The starting design is a 123-residue nanobody (VHH) that sits against the helices of a DUF465 domain-containing protein, using CDR2, CDR3 and part of its framework. The structures and every effect on binding described here come from calculation, not from experiment.

Target sequence: MTIEARVRELDQRHQSLKSIIAREERSPSVDSLYLKELKRKKLKLKEEIERIKTVQRQELETIQ

Starting nanobody: QVQLQESGGGLVQPGGSLRLSCAASGFTLSGYDMSWVRQAPGEGREWVSDILGRLRALFYADSVKGRFTIARDNVKNTLYLLMDSLKSDDTAVYYCARRGPGQWYRAFSYDHWGQGTQVTVSS

Predicted complex (target, then binder):
């Protein structure tokens, strides 16, 4: 699995989660615990994407 | 022991529909984040869809969004993939896969796989 494919998979989930959160925030009867859990998953997903990109950057910097 | 068994694959014409099933045993589906993953001939495995167990949130790859639906029947402990508007590009072996606790955030991280079911879209 290439780094690009891994990032693409995670980015698709991140964008979908962002949309789900936006929809839930507009709901008159939003469950605040549910919304908080979605936001926590979004944060952790963003952290993983950045971790993968950091590893990739470090590998490129060691070439030459 | 944890087991996942897929079924419902077959040969279908473009524009057709199929429902895939994944019978789970040895664990309760609603407690885990579950995925459908597919592999076309000569290619790597491609993530298709997720259902988060506790949150019930649903996710789809861009290539299938609007055409595929993931669903779960907690009474039968069975995961489904309802596929509509099938295209030749959807030809693949489809796998049901379970994510380990805390692994949803990682790309392609699964602790159990089914054996797969073949879907062939051909005119």
């Amino acid at each position: 699995m290439t780094i690009e494919a891994r990032v693409r998979e995670l980015d698709q989930r991140h964008q979908s989660l962002k949309s789900i959160i936006a929809r839930e925030e507009r709901s008159p009867s939003v469950d605040s615990l549910y919304l908080k859990e979605l936001k926590r998953k979004k944060l952790k997903l963003k952290e993983e994407i950045e971790r993968i990109k950091t590893v990739q950057r470090q590998e490129l910097e060691t070439i030459q | 022991q944890v087991q996942l068994q897929e079924s419902g694959g077959g040969l279908v014409q473009p524009g057709g529909s199929l429902r895939l099933s994944c019978a789970a045993s040895g664990f309760t589906l609603s407690g885990y984040d579950m995925s459908w993953v597919r592999q076309a001939p000569g290619e790597g495995r491609e993530w298709v869809s997720d259902i988060l167990g506790r949150l019930r949130a649903l996710f789809y790859a861009d290539s299938v969004k609007g055409r595929f639906t993931i669903a779960r029947d907690n009474v039968k402990n069975t995961l489904y993939l309802l596929m509509d508007s099938l295209k030749s590009d959807d030809t693949a072996v489809y796998y049901c896969a379970r994510r380990g606790p805390g692994q949803w955030y990682r790309a392609f991280s699964y602790d159990h796989w089914g054996q797969g079911t073949q879907v062939t879209v051909s005119s």

Numbering runs sequentially along each chain, with no antibody scheme. In CDR2, D50 forms a salt bridge with target R13, L52 and L55 lie against target K41, and F59 covers the target stretch from R13 to I20. Framework residues W47 and D62 meet the target around Q12. In CDR3, R99 and R106 pair with target E9 and E48 respectively, W104 and Y105 touch target L45 and its surroundings, and A107 and F108 lie near the target's N terminus. Each mutant is built from the current lead and compared with it.

## Mutant 1: L55V

What happens when L55V shortens a leucine in the binder's CDR2?

Result: Predicted affinity decreases. The leucine rests against target Y34, E37 and K41. Valine may be too short to fill that space, but the mutant cannot be placed reliably, so this remains a guess.

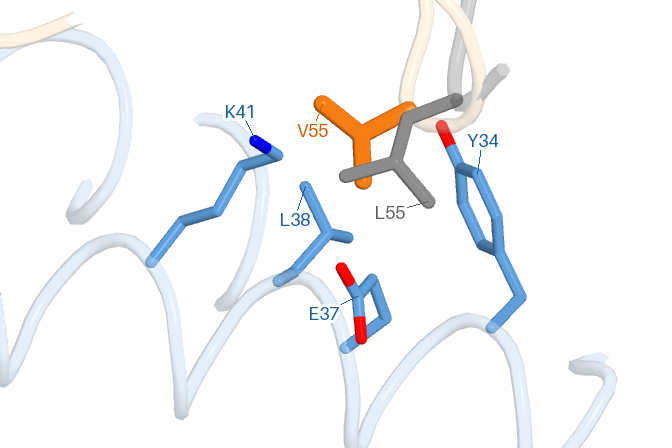
L55V beside target Y34, E37, L38 and K41, with the old side chain gray, the new one orange and target residues blue. Only one of the repeated predictions is pictured each time, with dashes for its possible hydrogen bonds; only those that persist from model to model count as bonds in the text.

## Mutant 2: L55P

How does proline, through L55P, fare in the same spot?

Result: It ranks better and becomes the current lead. Proline keeps the leucine's partners and adds target L38, while neighboring binder R56 gains a backbone hydrogen bond to target Y34. The ring restricts the backbone, which may hold the loop in a shape that fits this helix.

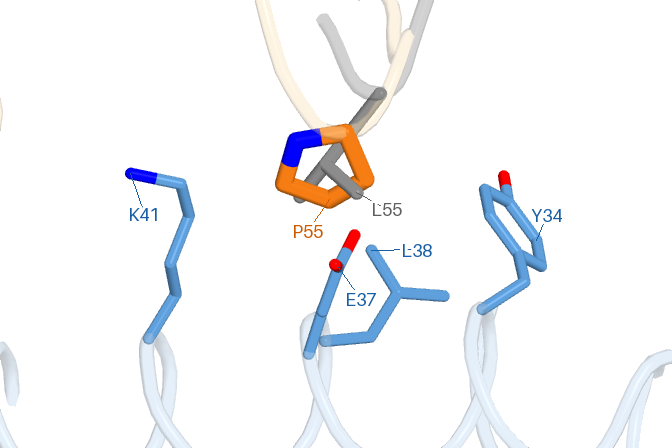
L55P with target Y34, E37, L38 and K41.

## Mutant 3: L52E

Binder L52 touches target K41, so what does the negative charge of L52E do?

Result: The calculation strongly disfavors it. Glutamate does form a salt bridge with K41, but binder R56 loses its bond to target Y34, and binder W104 stops packing against target R13 and L17. Binder D50 also ends up near the like charge of target E9. The new ion pair apparently cannot repay these disturbances.

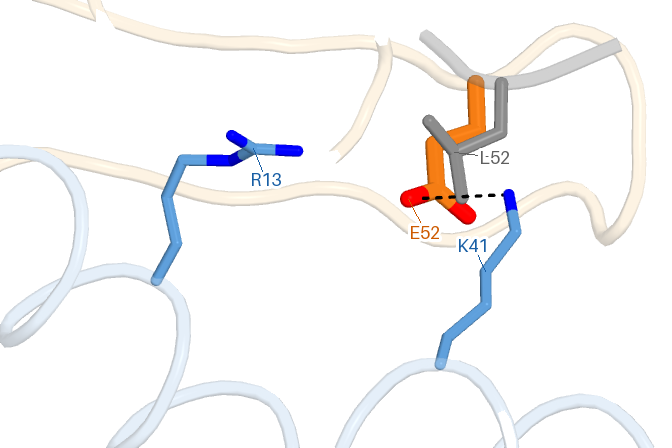
L52E with target R13 and K41.

## Mutant 4: D50W

What if D50W puts a large aromatic ring in place of a CDR2 aspartate?

Result: Predicted affinity decreases sharply. Tryptophan lies against target R13 and L17, but the salt bridge to R13 is gone, and binder D62 lets go of target Q12. Extra surface seems a poor trade for matching the arginine's charge.

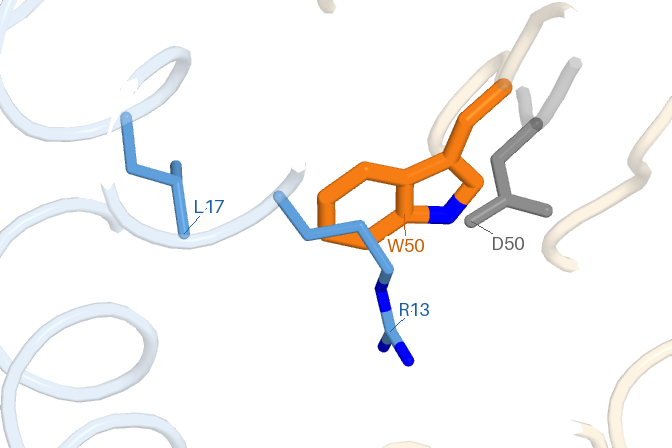
D50W with target R13 and L17.

## Mutant 5: Y110H

How does the design respond to Y110H, a smaller ring in CDR3?

Result: It ranks far worse. The tyrosine only grazes target E9, and histidine makes no lasting contact, while binder W104 loses its packing against target R13. These small changes do not explain so large an effect.

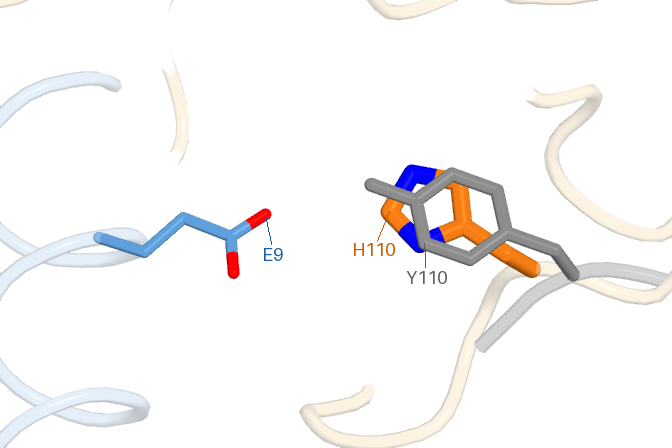
Y110H with target E9.

## Mutant 6: L58I

Does it matter that L58I moves the branch point of a CDR2 side chain?

Result: Predicted affinity increases, and L58I joins L55P in the current lead. Either residue merely brushes target I20. Binder W47 loses contact with target Q12 and R13, and binder R99 loses its salt bridge to target E9, so the contacts leave the gain unexplained.

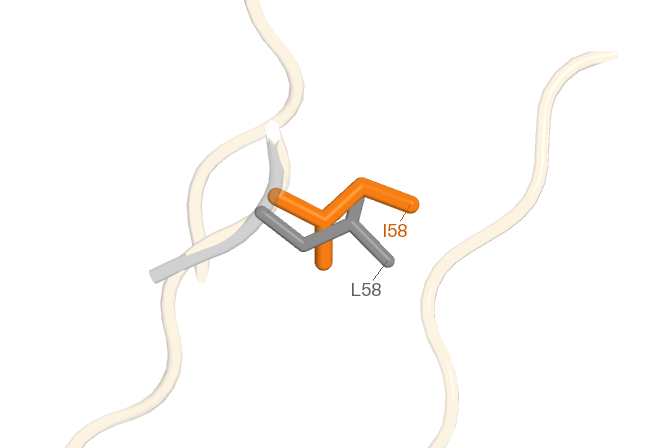
L58I, with no target residue near enough to be drawn.

## Mutant 7: P55L and F108I

What follows when P55L restores the CDR2 leucine and F108I removes a CDR3 ring?

Result: The pair is expected to reduce affinity greatly. In the current lead, P55 nestles among target Y34, E37, L38 and K41, and F108 touches target M1. The mutant has no dependable pose. Losing proline plausibly contributes, given the earlier comparison with leucine, but the share of F108I is unknown.

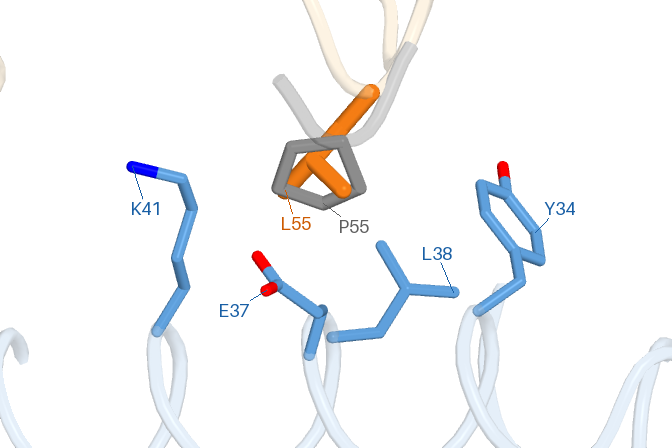
P55L with target Y34, E37, L38 and K41.

## Mutant 8: R56G and F108G

What do glycines in CDR2 and CDR3, from R56G and F108G, bring?

Result: This mutant ranks far worse. Beforehand, R56 makes a backbone hydrogen bond to target Y34 and F108 meets target M1; afterward, the binder's placement is uncertain. Glycine removes side-chain surface and loosens loops, and either effect could matter at either position.

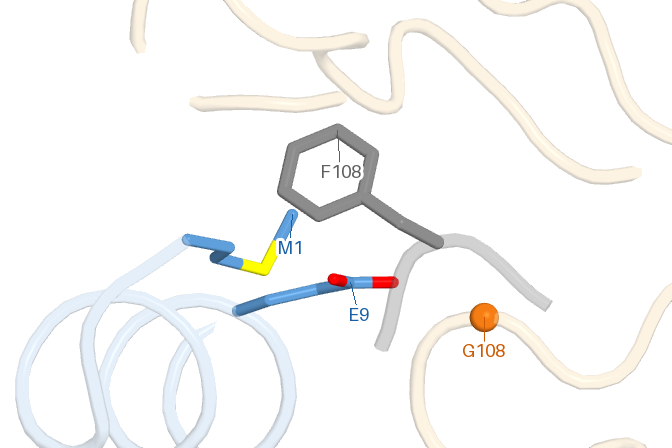
F108G with target M1 and E9.

## Mutant 9: R56V

If binder R56 bonds through the backbone, what does R56V change?

Result: The replacement is disfavored by the calculation. Valine keeps the bond to target Y34, and the binder's W47 and R99 contacts lost with L58I return. However, binder Y105 loses its hydrogen bond and packing with target K41, and binder W104 its packing with target R13. The side chain may therefore act indirectly, on how the binder sits.

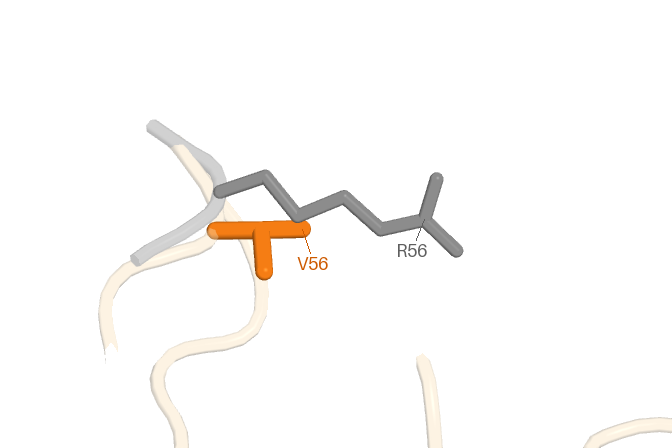
R56V, with no target residue near enough to be drawn.

## Mutant 10: D50L

How does D50L, nonpolar but close to aspartate in shape, do in CDR2?

Result: A large decrease in affinity is predicted. Leucine cannot form the salt bridge to target R13, and no reliable pose emerges. Together with D50W, this suggests that the position needs its carboxylate, and that bulk alone is not the problem.

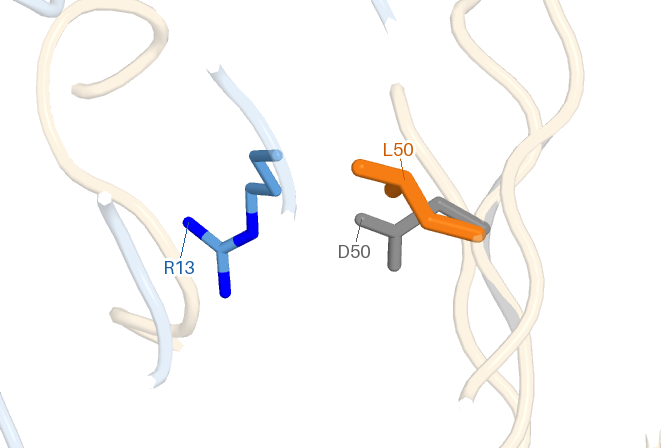
D50L with target R13, the mutant overlaid on the earlier design's pose.

## Mutant 11: P55L and R106K

What if P55L comes with R106K, which preserves a positive charge in CDR3?

Result: The combination ranks far worse. Leucine gives up target L38, and binder R56 loses its bond to target Y34, undoing what proline brought. R106 has a salt bridge to target E48 and a backbone hydrogen bond to target R13, whereas lysine only skims them. Both sites lose contacts, so neither takes sole blame.

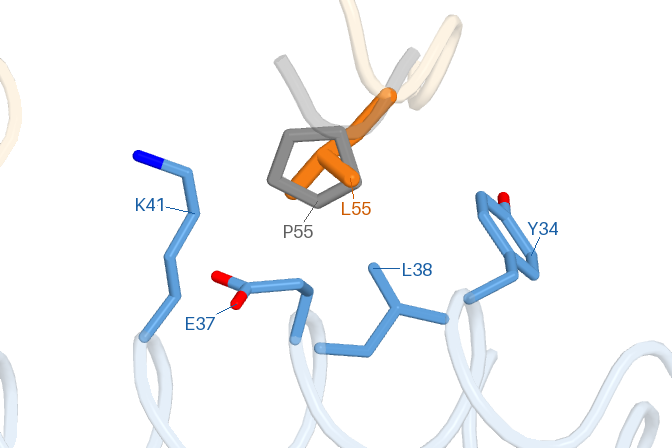
P55L with target Y34, E37, L38 and K41.

## Mutant 12: D33Y and Y105D

What happens when D33Y in CDR1 and Y105D in CDR3 exchange a charge and a ring?

Result: The calculation strongly disfavors the exchange. In the current lead, D33 hardly reaches target K41, while Y105 hydrogen-bonds to it and lies along target K41, K44 and L45. Losing that ring may be costly, but the mutant's pose is unresolved and the replacements cannot be separated.

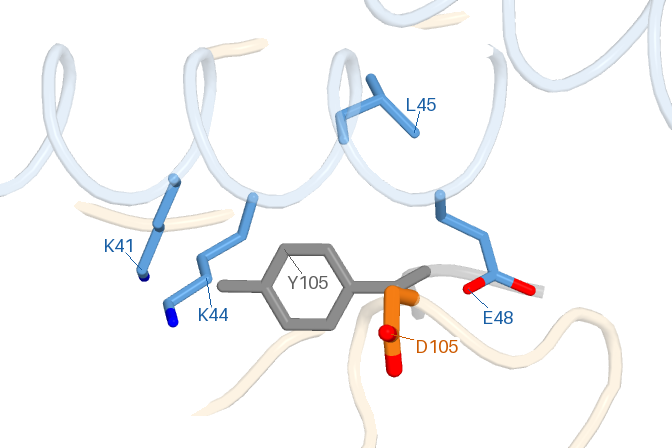
Y105D with target K41, K44, L45 and E48.

## Mutant 13: L52R and P55A

How does CDR2 take L52R together with P55A?

Result: Predicted affinity decreases steeply. Both original residues touch target K41, and the mutant yields no trustworthy placement. Arginine might repel that lysine, and alanine lacks proline's rigidity and some of its surface, though neither idea is tested alone.

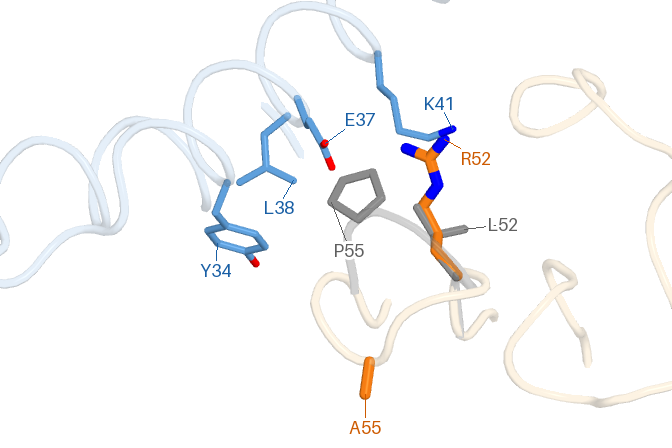
P55A and L52R overlaid on the earlier design's pose, with target Y34, E37, L38 and K41.

## Mutant 14: D33G and R106Y

What comes of trimming CDR1 with D33G while R106Y adds a ring to CDR3?

Result: The mutant ranks far worse. Glycine loses the aspartate's faint contact with target K41. Tyrosine rests against target E48, but without the arginine's salt bridge to it or backbone bond to target R13. Each replacement removes a charge opposite to one on the target, which may explain the drop.

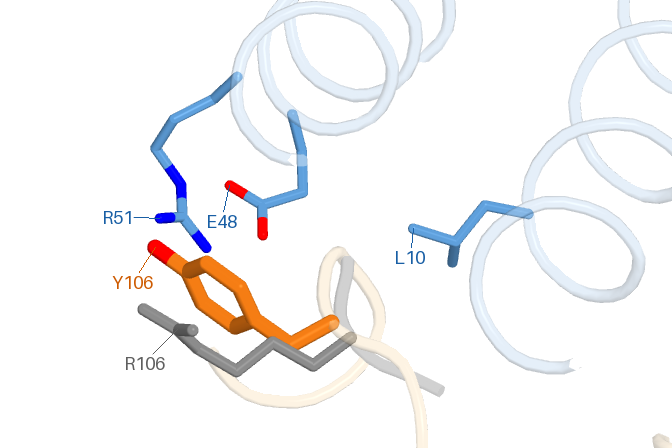
R106Y with target L10, E48 and R51.

## Mutant 15: F108H

What does a more polar CDR3 ring, through F108H, do?

Result: Predicted affinity is essentially unchanged, and the current lead keeps F108. Histidine still touches target M1 and adds a hydrogen bond to target E9. Such a bond may gain little because both partners must give up bonds to water.

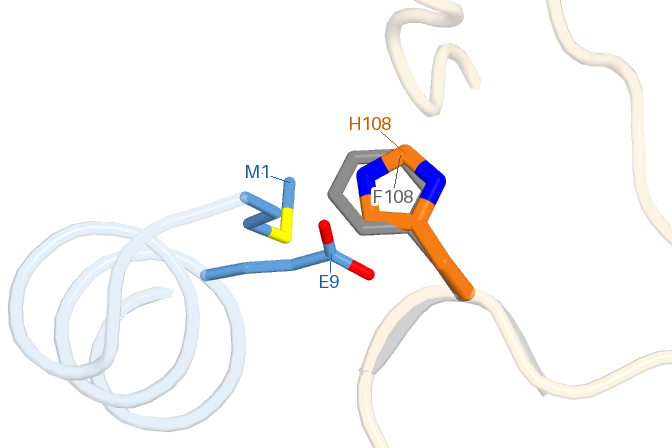
F108H with target M1 and E9.

## Mutant 16: W104D and Y105D

How do the acidic CDR3 replacements W104D and Y105D fare opposite the target's lysines?

Result: They are expected to reduce affinity substantially. W104 lies against target R13, K41 and L45, whereas D104 has no stable partner. D105 forms a salt bridge with target K41, as does binder D33, but it lacks the tyrosine's contact with target L45. Binder A107 also leaves target R6 and E9. Charge pairing seems not to make up for the lost packing.

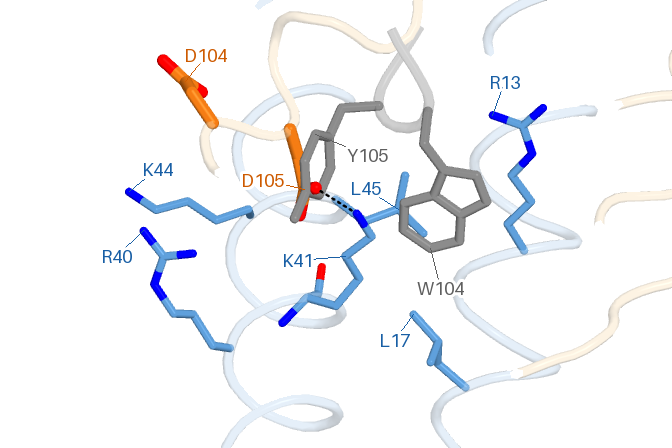
Y105D and W104D with target R13, L17, R40, K41, K44 and L45.

## Mutant 17: Y105R

And what about a positive charge in this part of CDR3, from Y105R alone?

Result: It ranks far worse. Arginine stretches along target K44, L45 and E48 but loses the tyrosine's hydrogen bond and packing with target K41. Binder R106 also loses its backbone bond to target R13. A neutral ring with a hydroxyl probably suits these lysines better than another cation.

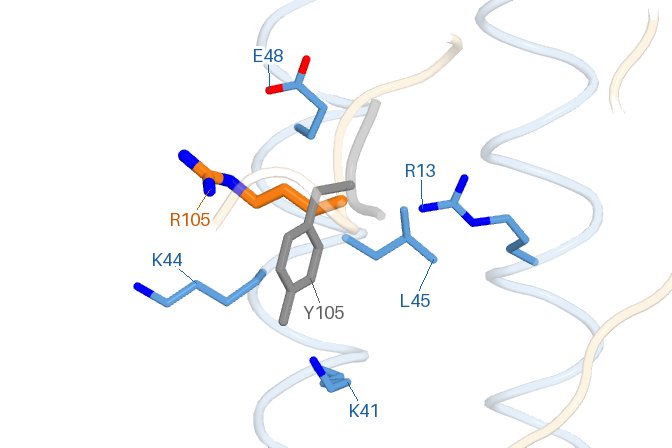
Y105R with target R13, K41, K44, L45 and E48.

## Mutant 18: R99D and W104V

What happens in CDR3 when R99D reverses a charge and W104V shrinks the tryptophan?

Result: The pair is favored by the calculation, and both replacements enter the current lead. R99 sits close to the like charge of target R13, and W104 touches target R13, K41 and L45; neither new residue keeps a steady contact. Binder D33 gains a salt bridge to target K41 and binder W47 a backbone hydrogen bond to target E9, although binder Y105 loses some packing. Less repulsion and less bulk may let the binder resettle, but neither replacement can be credited alone.

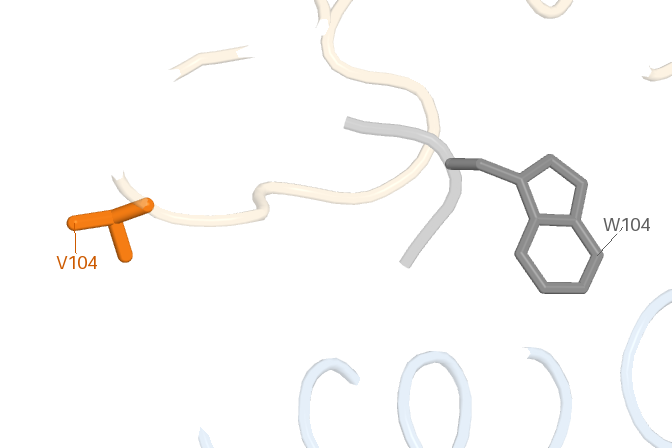
W104V, with the earlier binder overlaid on the mutant's pose and no target residue near enough to be drawn.

## Mutant 19: R106K

What does R106K do by itself in this altered CDR3?

Result: The mutant ranks about the same, so R106 stays. The arginine now lies against the like-charged target R51, with no salt bridge to target E48. Lysine only grazes target R6, E48 and R51, but there is perhaps little left to lose here.

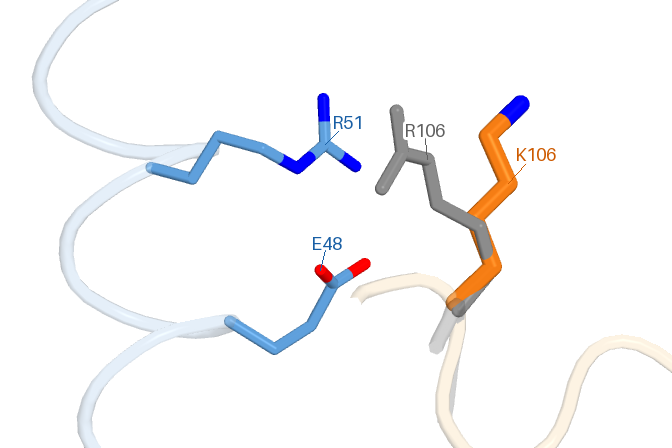
R106K with target E48 and R51.

## The overall best design

The best design is mutant 18, which carries L55P, L58I, R99D and W104V. It ranks far better than the start, and its interface is predicted with confidence.

Final nanobody: QVQLQESGGGLVQPGGSLRLSCAASGFTLSGYDMSWVRQAPGEGREWVSDILGRPRAIFYADSVKGRFTIARDNVKNTLYLLMDSLKSDDTAVYYCARDGPGQVYRAFSYDHWGQGTQVTVSS

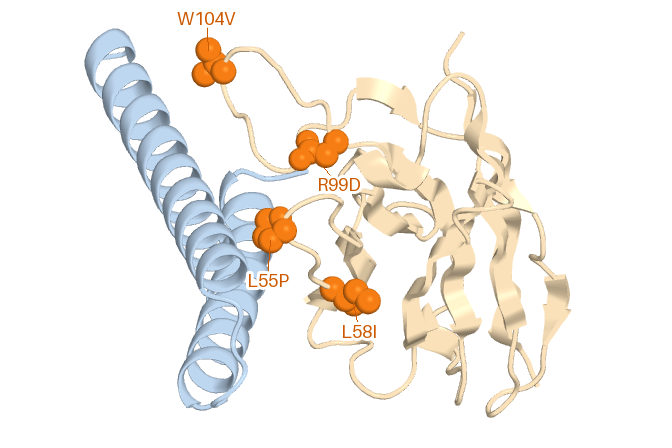
The whole final complex, with the target pale blue, the binder pale orange and side chains that differ from the start as orange spheres.

## What this target wants

Around target R13, the predictions favor aspartate at binder position 50 for the salt bridge. Aromatic binder residues surround the same arginine: W47, F59 and F108 pack against it, and Y110 hydrogen-bonds to it. In earlier leads, histidine is tolerated at 108 but strongly disfavored at 110.

Along target Y34 to K44, they favor proline at binder position 55, leucine at 52, arginine at 56 and tyrosine at 105. Binder D33 and R54 add salt bridges to target K41 and E37 in the final model. Isoleucine at 58 and the combination of D99 with V104 are also favored, despite little direct contact.

The predictions argue against hydrophobic residues at binder position 50, charged residues at 52 or 105, and glycines at 56 and 108 together. A new salt bridge to target K41 is not enough when packing is lost around it in the L52E and double-aspartate mutants, so each added contact needs weighing against what shifts elsewhere.